The target was thioredoxin-dependent peroxiredoxin.

Target sequence: MAVDSWRLVTKGSVPPNFTLKDQNGRPVSLNKFKGKPVVVYFYPADETPGCTKQACAFRDSYEKFKKAGAEVLGISGDDTASHKAFAQKYRLPFTLLSDEGNRVRKEWGVPGDLFGTLPGRQTYVLDKNGVVQYIYNNQFQPEKHIGETLKILQGL

Starting nanobody sequence: EVQLVESGGGLVQPGGSLRLSCAASGFTLPIYASSWVRQAPGKGLEWVATIFEEDGETDYVDSVKGRFTISRDNAKKSLYLQMNSLRAEDTAVYYCAKTAALPGGGSKSYRGQGTLVTVSS

Predicted starting complex, target first:
């Protein structure tokens, strides 16, 4: 399906579905998580300092996400081998999805940073019906994504 | 008013070095990252390097790793880029950039007027 770069995912909308491979090469569709909250976070690239801090913060709080009944999905343009290495090195217990070519990122309208020179860092909280309840953008304080999303999940 | 003033650009031969400086003033929002971006002739903007203000960690585009060093002096509100082993493809206008995190999400980036670096024989 062709990617429409003008399609924006906003609070109150239901995002376009995607199917992307996880770090083990297995296909994962967003629609399969209907019935539970989903945290979808887009990050620039595996194993950079900011992305490592963010992933480790999600890992360290993962029991809180599980207690809220939430699925955590990390998305970057890196391939499945890169995601597997990243997840193994930092013992990440959640799913990393390969958006090679940044198709899903563009379709969702994730803004870039630094005048478009960097892929953006943006996190979405979806409710059990797949409706976006919260969007958080912060490129340079990556660990804040965890506290912001947990606060929203607790109020659902 | 926010001001970012770059300096230190010039003409240099391949293999040479330059040190760019950026003086910052007028910021009222907390700054969380300082960066250099560049624009080569006829090309789009390219991210070069970032220093994270909280802990001083740095990150670089692959093409400059090992050759460029970003640093700061927070007392002088100054940002620096030490550029070594310069190549013709490093020719660009270099911009200092600073980024604040907005309340409720999002970010705002500011940049200066730029300083020209020309690497030529």
């Amino acid at each position: 399906m062709a990617v429409d770069s003008w399609r924006l995912v906003t609070k109150g909308s239901v995002p376009p579905n995607f199917t992307l491979k996880d770090q083990n090469g297995r296909p994962v569709s967003l629609n399969k998580f209907k019935g539970k909250p989903v945290v979808v976070y887009f990050y620039p690239a595996d194993e950079t300092p900011g992305c490592t801090k963010q992933a480790c913060a999600f890992r360290d709080s993962y029991e809180k996400f599980k207690k809220a009944g939430a699925e955590v999905l990390g998305i970057s343009g890196d391939d499945t081998a890169s995601h597997k290495a990243f997840a193994q090195k930092y013992r990440l217990p959640f799913t990393l999805l390969s958006d090679e070519g940044n198709r899903v990122r563009k379709e969702w309208g994730v803004p870039g940073d630094l005048f478009g020179t960097l892929p953006g860092r943006q996190t979405y909280v979806l409710d059990k019906n797949g409706v976006v309840q919260y969007i958080y953008n912060n490129q340079f304080q990556p660990e804040k994504h965890i506290g912001e999303t947990l606060k929203i999940l607790q109020g659902l | 008013e926010v001001q970012l003033v770059e300096s230190g650009g010039g003409l240099v031969q391949p293999g040479g070095s330059l040190r760019l400086s950026c003086a910052a003033s007028g910021f009222t929002l907390p700054i969380y990252a300082s960066s250099w971006v560049r624009q080569a002739p006829g090309k789009g903007l390219e991210w070069v390097a970032t220093i994270f203000e909280e802990d001083g960690e740095t990150d670089y585009v692959d093409s400059v790793k090992g050759r460029f060093t970003i640093s700061r002096d927070n007392a002088k509100k100054s940002l620096y880029l030490q550029m070594n082993s310069l190549r013709a493809e490093d020719t660009a206008v270099y911009y200092c950039a600073k980024t604040a995190a907005l309340p409720g999400g999002g970010s705002k980036s500011y940049r200066g007027q730029g300083t020209l670096v020309t690497v030529s024989s």

All structures and effects described here came from computed predictions of the complex, and none was measured.

## Mutant 1: Ala33→Tyr

Ala33→Tyr in CDR1 (residues are numbered sequentially along each chain) gave a predicted loss relative to the starting design, which remained the parent. The alanine had rested against target Phe140. Tyrosine kept that contact, reached target Leu114 and hydrogen-bonded to target Asp113, but the binder shifted and its Glu57 lost a salt bridge to target Lys53. Making room for the ring probably cost more than the new contacts returned.

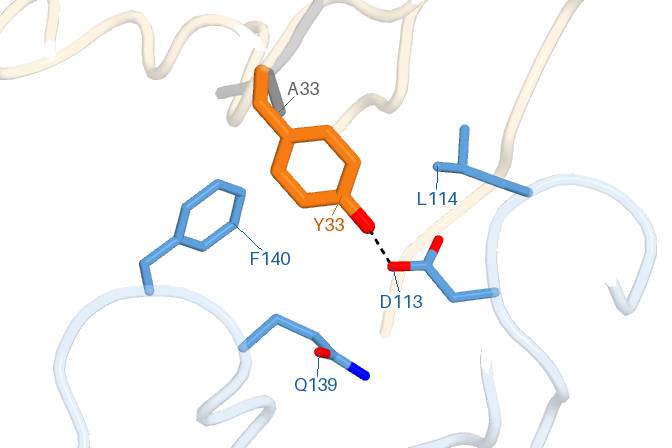
Ala33→Tyr near target Asp113, Leu114 and Phe140, with the parent overlaid on the new pose (old side chain gray, new one orange, target residues blue). The close-ups each come from a single predicted structure, whose polar contacts are dashed; the discussion ignores those that don't recur across predictions.

## Mutant 2: Gly106→Ser

The CDR3 edit Gly106→Ser left the prediction essentially unchanged and was not retained. Glycine had made no consistent contact with the target, and serine only grazed target Asn137, suggesting that a small side chain had little to gain or disturb here.

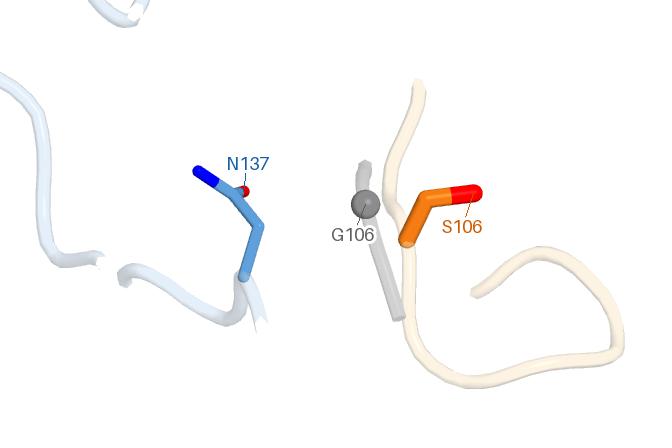
Gly106→Ser beside target Asn137.

## Mutant 3: Ala33→Ile

A predicted loss followed Ala33→Ile, and the parent was kept. The mutant could not be placed reliably on the target, so its contacts offered no explanation. Since both isoleucine and tyrosine fared worse than alanine, the space against target Phe140 appeared to suit a small residue.

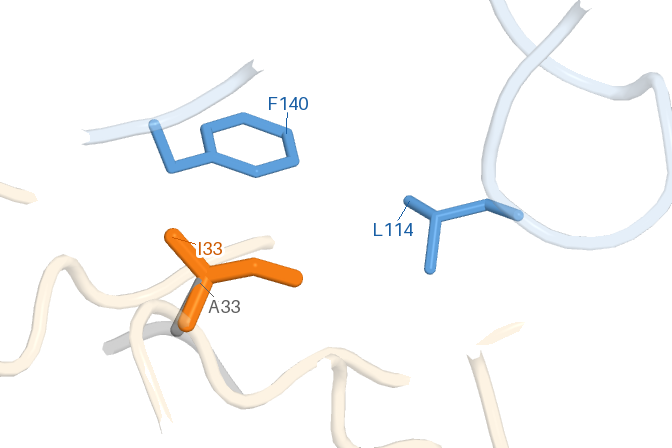
Ala33→Ile with target Leu114 and Phe140.

## Mutant 4: Thr99→Arg

Thr99→Arg in CDR3 caused a large predicted loss and was discarded. Threonine had lain against target Phe140, whereas the arginine mutant had no well-defined binding mode. A long, charged side chain may have been hard to accommodate beside this nonpolar ring.

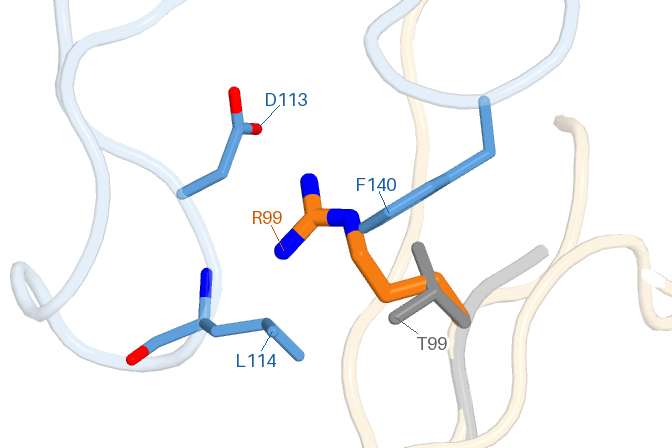
Thr99→Arg overlaid on the parent's pose, with target Asp113, Leu114 and Phe140.

## Mutant 5: Glu57→Asp

Glu57→Asp in CDR2 produced a predicted gain, and this mutant became the parent. Glutamate had both packed against target Lys53 and formed a salt bridge with it. Aspartate, shorter by one methylene group, kept only the salt bridge, while binder Phe52 gained a contact with target Gly50. The shorter acid may have let the loop settle closer to the target helix while preserving the charge pair.

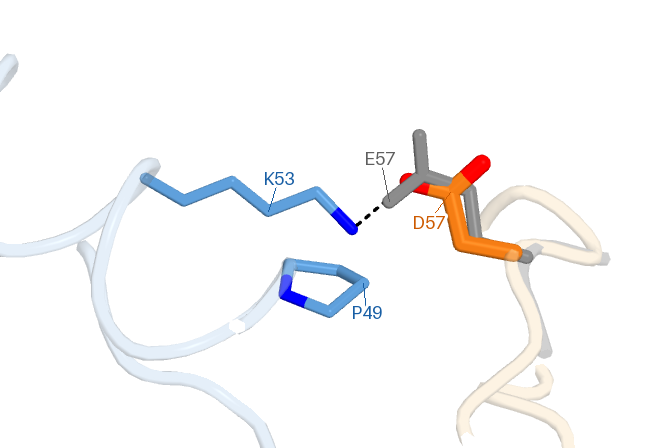
Glu57→Asp near target Pro49 and Lys53.

## Mutant 6: Thr99→Gln, Gly106→Thr and Ser109→Thr

Together, the CDR3 edits Thr99→Gln, Gly106→Thr and Ser109→Thr led to a large predicted loss, and none was kept. In the parent, Thr99 had contacted target Phe140, Gly106 had brushed target Asn137, and Ser109 had met target Phe115. The mutant's placement was too uncertain to assign new contacts. Replacement of Thr99 was a plausible cause, given mutant 4, but its share could not be separated from the others.

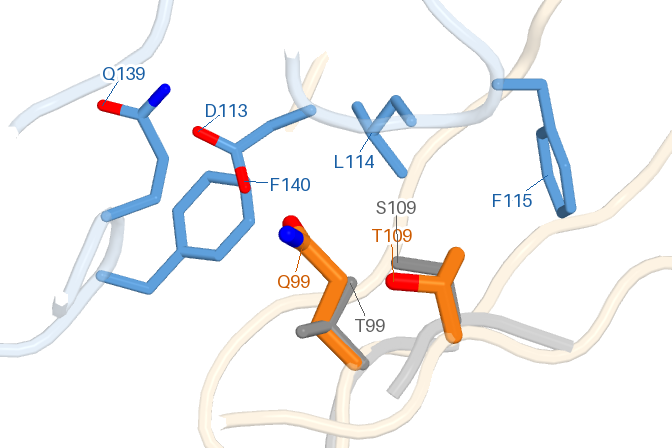
Thr99→Gln and Ser109→Thr superimposed on the parent's pose, near target Leu114, Phe115 and Phe140.

## Mutant 7: Tyr32→Val

The CDR1 edit Tyr32→Val brought a large predicted gain and was carried forward. Tyrosine had packed against target Gln141 and hydrogen-bonded to it, while valine retained the packing alone. The contacts therefore did not explain the gain. One possibility was that a compact, β-branched residue fitted this site or supported the loop better than an aromatic ring, outweighing the lost hydrogen bond.

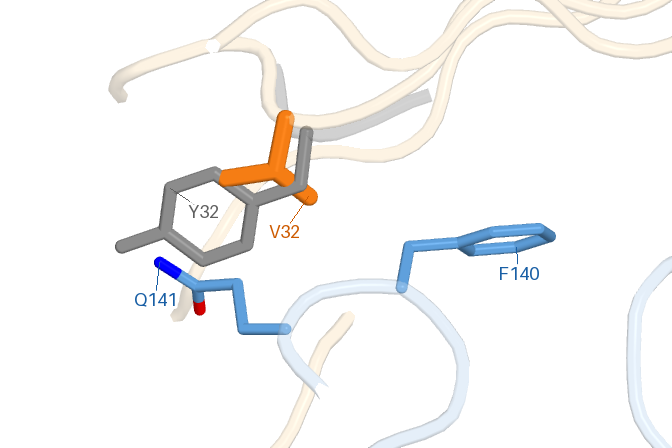
Tyr32→Val beside target Phe140 and Gln141.

## Mutant 8: Asp59→Ile

With Asp59→Ile in CDR2 came a predicted loss, so the parent stood. Both side chains lay against target Pro49, and no change in contacts accounted for the difference. Isoleucine might seem a natural partner for a proline ring, but the position may have been exposed enough to solvent to favor aspartate.

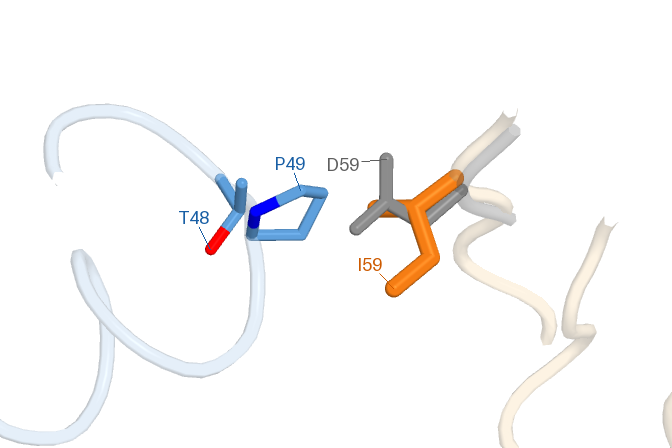
Asp59→Ile next to target Thr48 and Pro49.

## Mutant 9: Val32→Phe, Phe52→Glu and Gly106→Ser

Combining Val32→Phe, Phe52→Glu and Gly106→Ser, one edit in each CDR, resulted in a large predicted loss, and the set was dropped. Binder Phe32 added a contact with target Phe140 to the existing one with Gln141. Binder Glu52 formed a salt bridge to target Lys53 but gave up the packing that phenylalanine had provided against target Gly50 and Phe140. Residue 106 still only skimmed target Asn137. As Gly106→Ser had been neutral in an earlier parent, the added bulk at 32, the missing ring at 52, or both were the likelier causes.

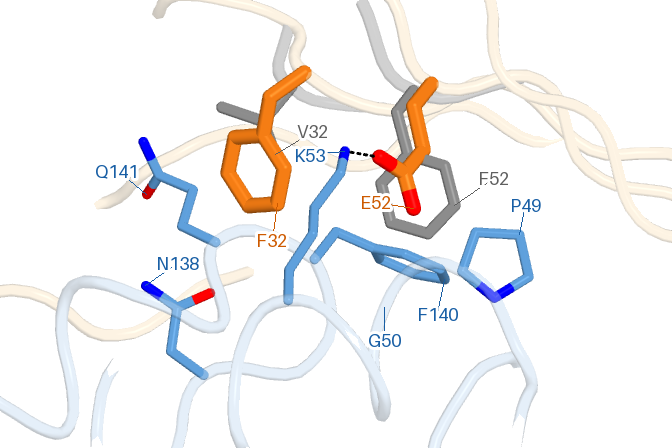
Phe52→Glu and Val32→Phe among target Gly50, Lys53, Phe140 and Gln141.

## Mutant 10: Thr50→Leu

Thr50→Leu in CDR2 was predicted to be about neutral, and the parent was unchanged. Threonine had packed against target Phe140, whereas leucine made only glancing contact with that residue and with target Leu118. Meanwhile, binder Val32 gained a contact with target Phe140, which may have offset the looser packing at position 50.

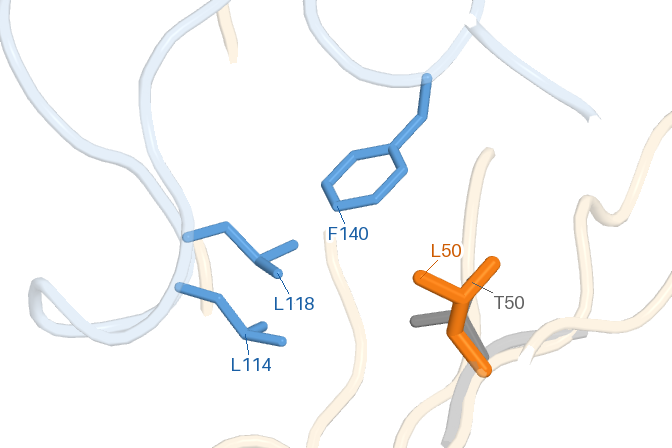
Thr50→Leu with target Leu114, Leu118 and Phe140.

## Mutant 11: Ala33→Trp, Asp59→Ser and Ser109→Trp

The mutant carrying Ala33→Trp, Asp59→Ser and Ser109→Trp showed a large predicted loss and was set aside. The original residues had contacted target Phe140, Pro49 and Phe115, respectively, but no dependable arrangement emerged for their replacements. Crowding by tryptophan at position 33 would agree with mutants 1 and 3, although either of the other edits could have contributed.

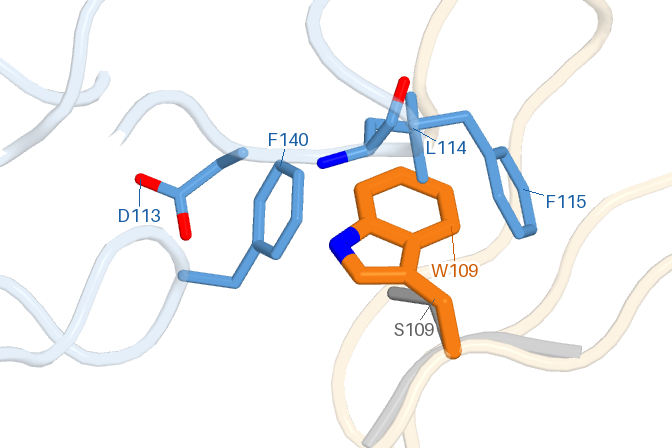
Ser109→Trp overlaid on the parent's pose, with target Asp113, Leu114, Phe115 and Phe140.

## Mutant 12: Val32→Phe

On its own, Val32→Phe gave a large predicted loss, and valine was retained. Both residues packed against target Gln141, so the contacts did not reveal why. Alongside the comparison with tyrosine, the result suggested that aromatic bulk was unfavorable here with or without a hydroxyl group. This edit could also have sufficed for the loss in mutant 9, leaving the effect of Phe52→Glu unresolved.

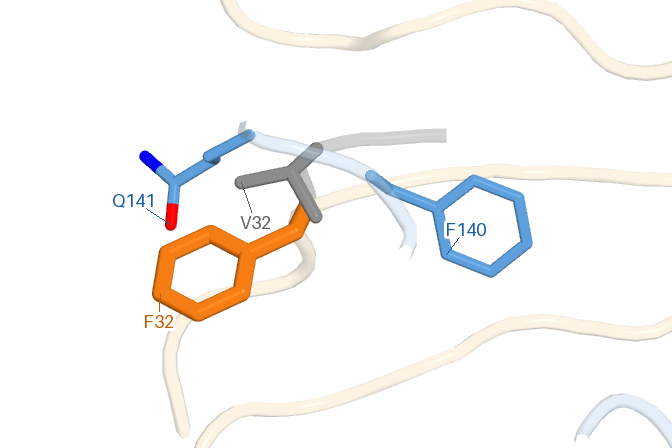
Val32→Phe beside target Phe140 and Gln141.

## Mutant 13: Asp55→Gln

Asp55→Gln in CDR2 registered a predicted loss and was not adopted. The aspartate's salt bridge to target Lys53 gave way to hydrogen bonds from glutamine to target Lys53 and Glu143. The neutral amide reached an additional partner, but this apparently did not make up for losing the attraction between opposite charges.

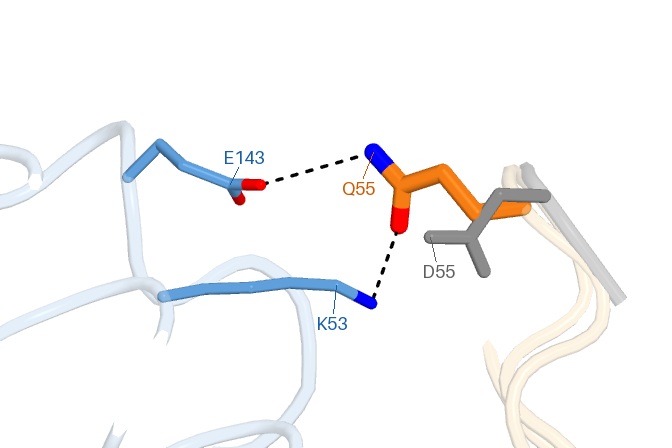
Asp55→Gln with target Lys53 and Glu143.

## Mutant 14: Val32→His, Ser35→Ile and Phe52→Arg

Val32→His and Ser35→Ile in CDR1, joined by Phe52→Arg in CDR2, produced a large predicted loss and left the parent in place. Binder Val32 had contacted target Gln141, Ser35 had contacted target Leu114, and Phe52 had spanned target Gly50 and Phe140. The mutant's orientation on the target was unresolved. A ring at position 32 or a positive charge near target Lys53 could have been unfavorable, but no single edit could be held responsible.

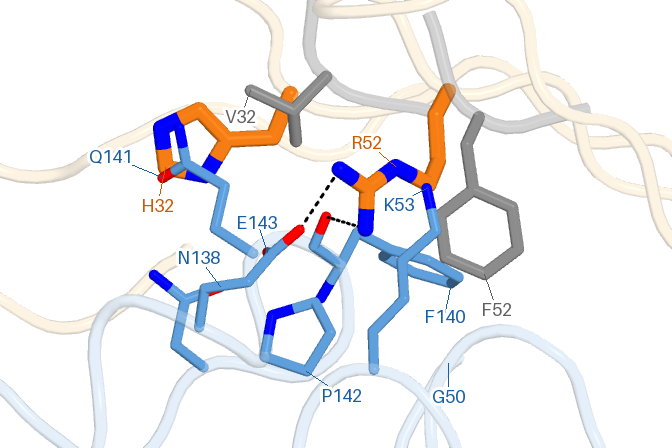
Phe52→Arg and Val32→His near target Gly50, Lys53, Phe140, Gln141 and Glu143.

## Mutant 15: Ser35→Pro, Glu54→Asp and Ser109→Asp

Ser35→Pro, Glu54→Asp and Ser109→Asp, spread across the three CDRs, yielded a predicted gain, and all were kept. Binder Pro35 preserved the serine's contact with target Leu114 and added target Phe140, while binder Asp109 preserved the contact with target Phe115 and added target Leu114. The backbone of binder Gly105 also formed new hydrogen bonds to the target strand residues Tyr136 and Asn138.

In contrast, binder Asp54 sat near the like-charged target Glu143, whereas the glutamate it replaced had made no lasting contact. Broader packing and the backbone hydrogen bonds may have outweighed this repulsion, but the edits were not tested separately.

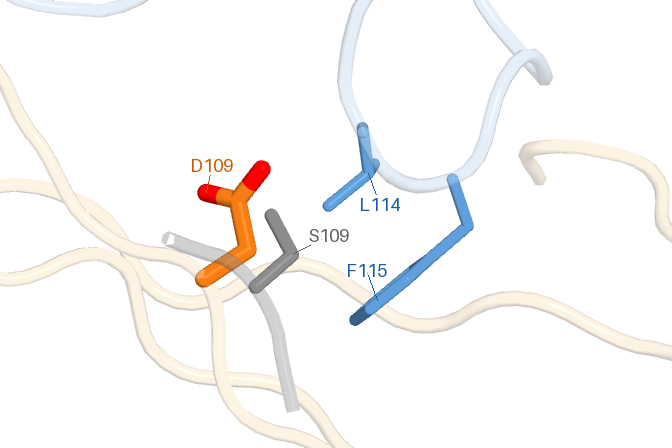
Ser109→Asp beside target Leu114 and Phe115.

## Final design

Mutant 15 was the best design overall, with a large predicted gain over the starting nanobody. It carried Tyr32→Val, Ser35→Pro, Glu54→Asp, Glu57→Asp and Ser109→Asp, and its interface was predicted with confidence.

Final sequence: EVQLVESGGGLVQPGGSLRLSCAASGFTLPIVASPWVRQAPGKGLEWVATIFEDDGDTDYVDSVKGRFTISRDNAKKSLYLQMNSLRAEDTAVYYCAKTAALPGGGSKDYRGQGTLVTVSS

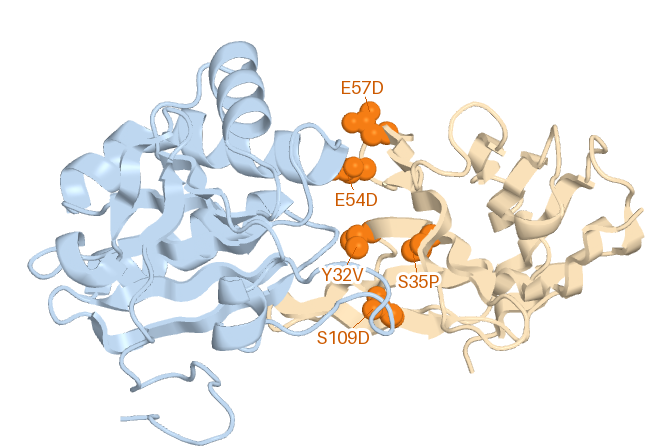
The whole final complex, with the target in pale blue, the binder in pale orange and side chains that differ from the start as orange spheres.

## What the predictions favored

The predictions favored a close fit around the target's hydrophobic loop residues. Target Phe140 was surrounded by binder Ala33, Pro35, Thr50, Phe52 and Thr99. Alanine was preferred at 33 and threonine at 99, while position 50 tolerated leucine. The ring of Phe52 seemed well suited, although it was never replaced alone. Target Leu114, Phe115 and Leu118 were covered by binder Pro35 and Asp109, adopted as part of a set, and by the unedited framework residues Val37, Trp47 and Arg111.

Around this core, the preferred binder residues were a compact valine at 32 against target Gln141, short acids at 55 and 57 paired with target Lys53, and aspartate at 59 beside target Pro49. The backbone of binder Gly105 supplied hydrogen bonds to the target strand.

The predictions argued against aromatic rings at binder position 32, larger residues at 33, arginine at 99, isoleucine at 59 and a neutral amide at 55. Extra contacts did not ensure a predicted gain, particularly when they came at the expense of a salt bridge to target Lys53.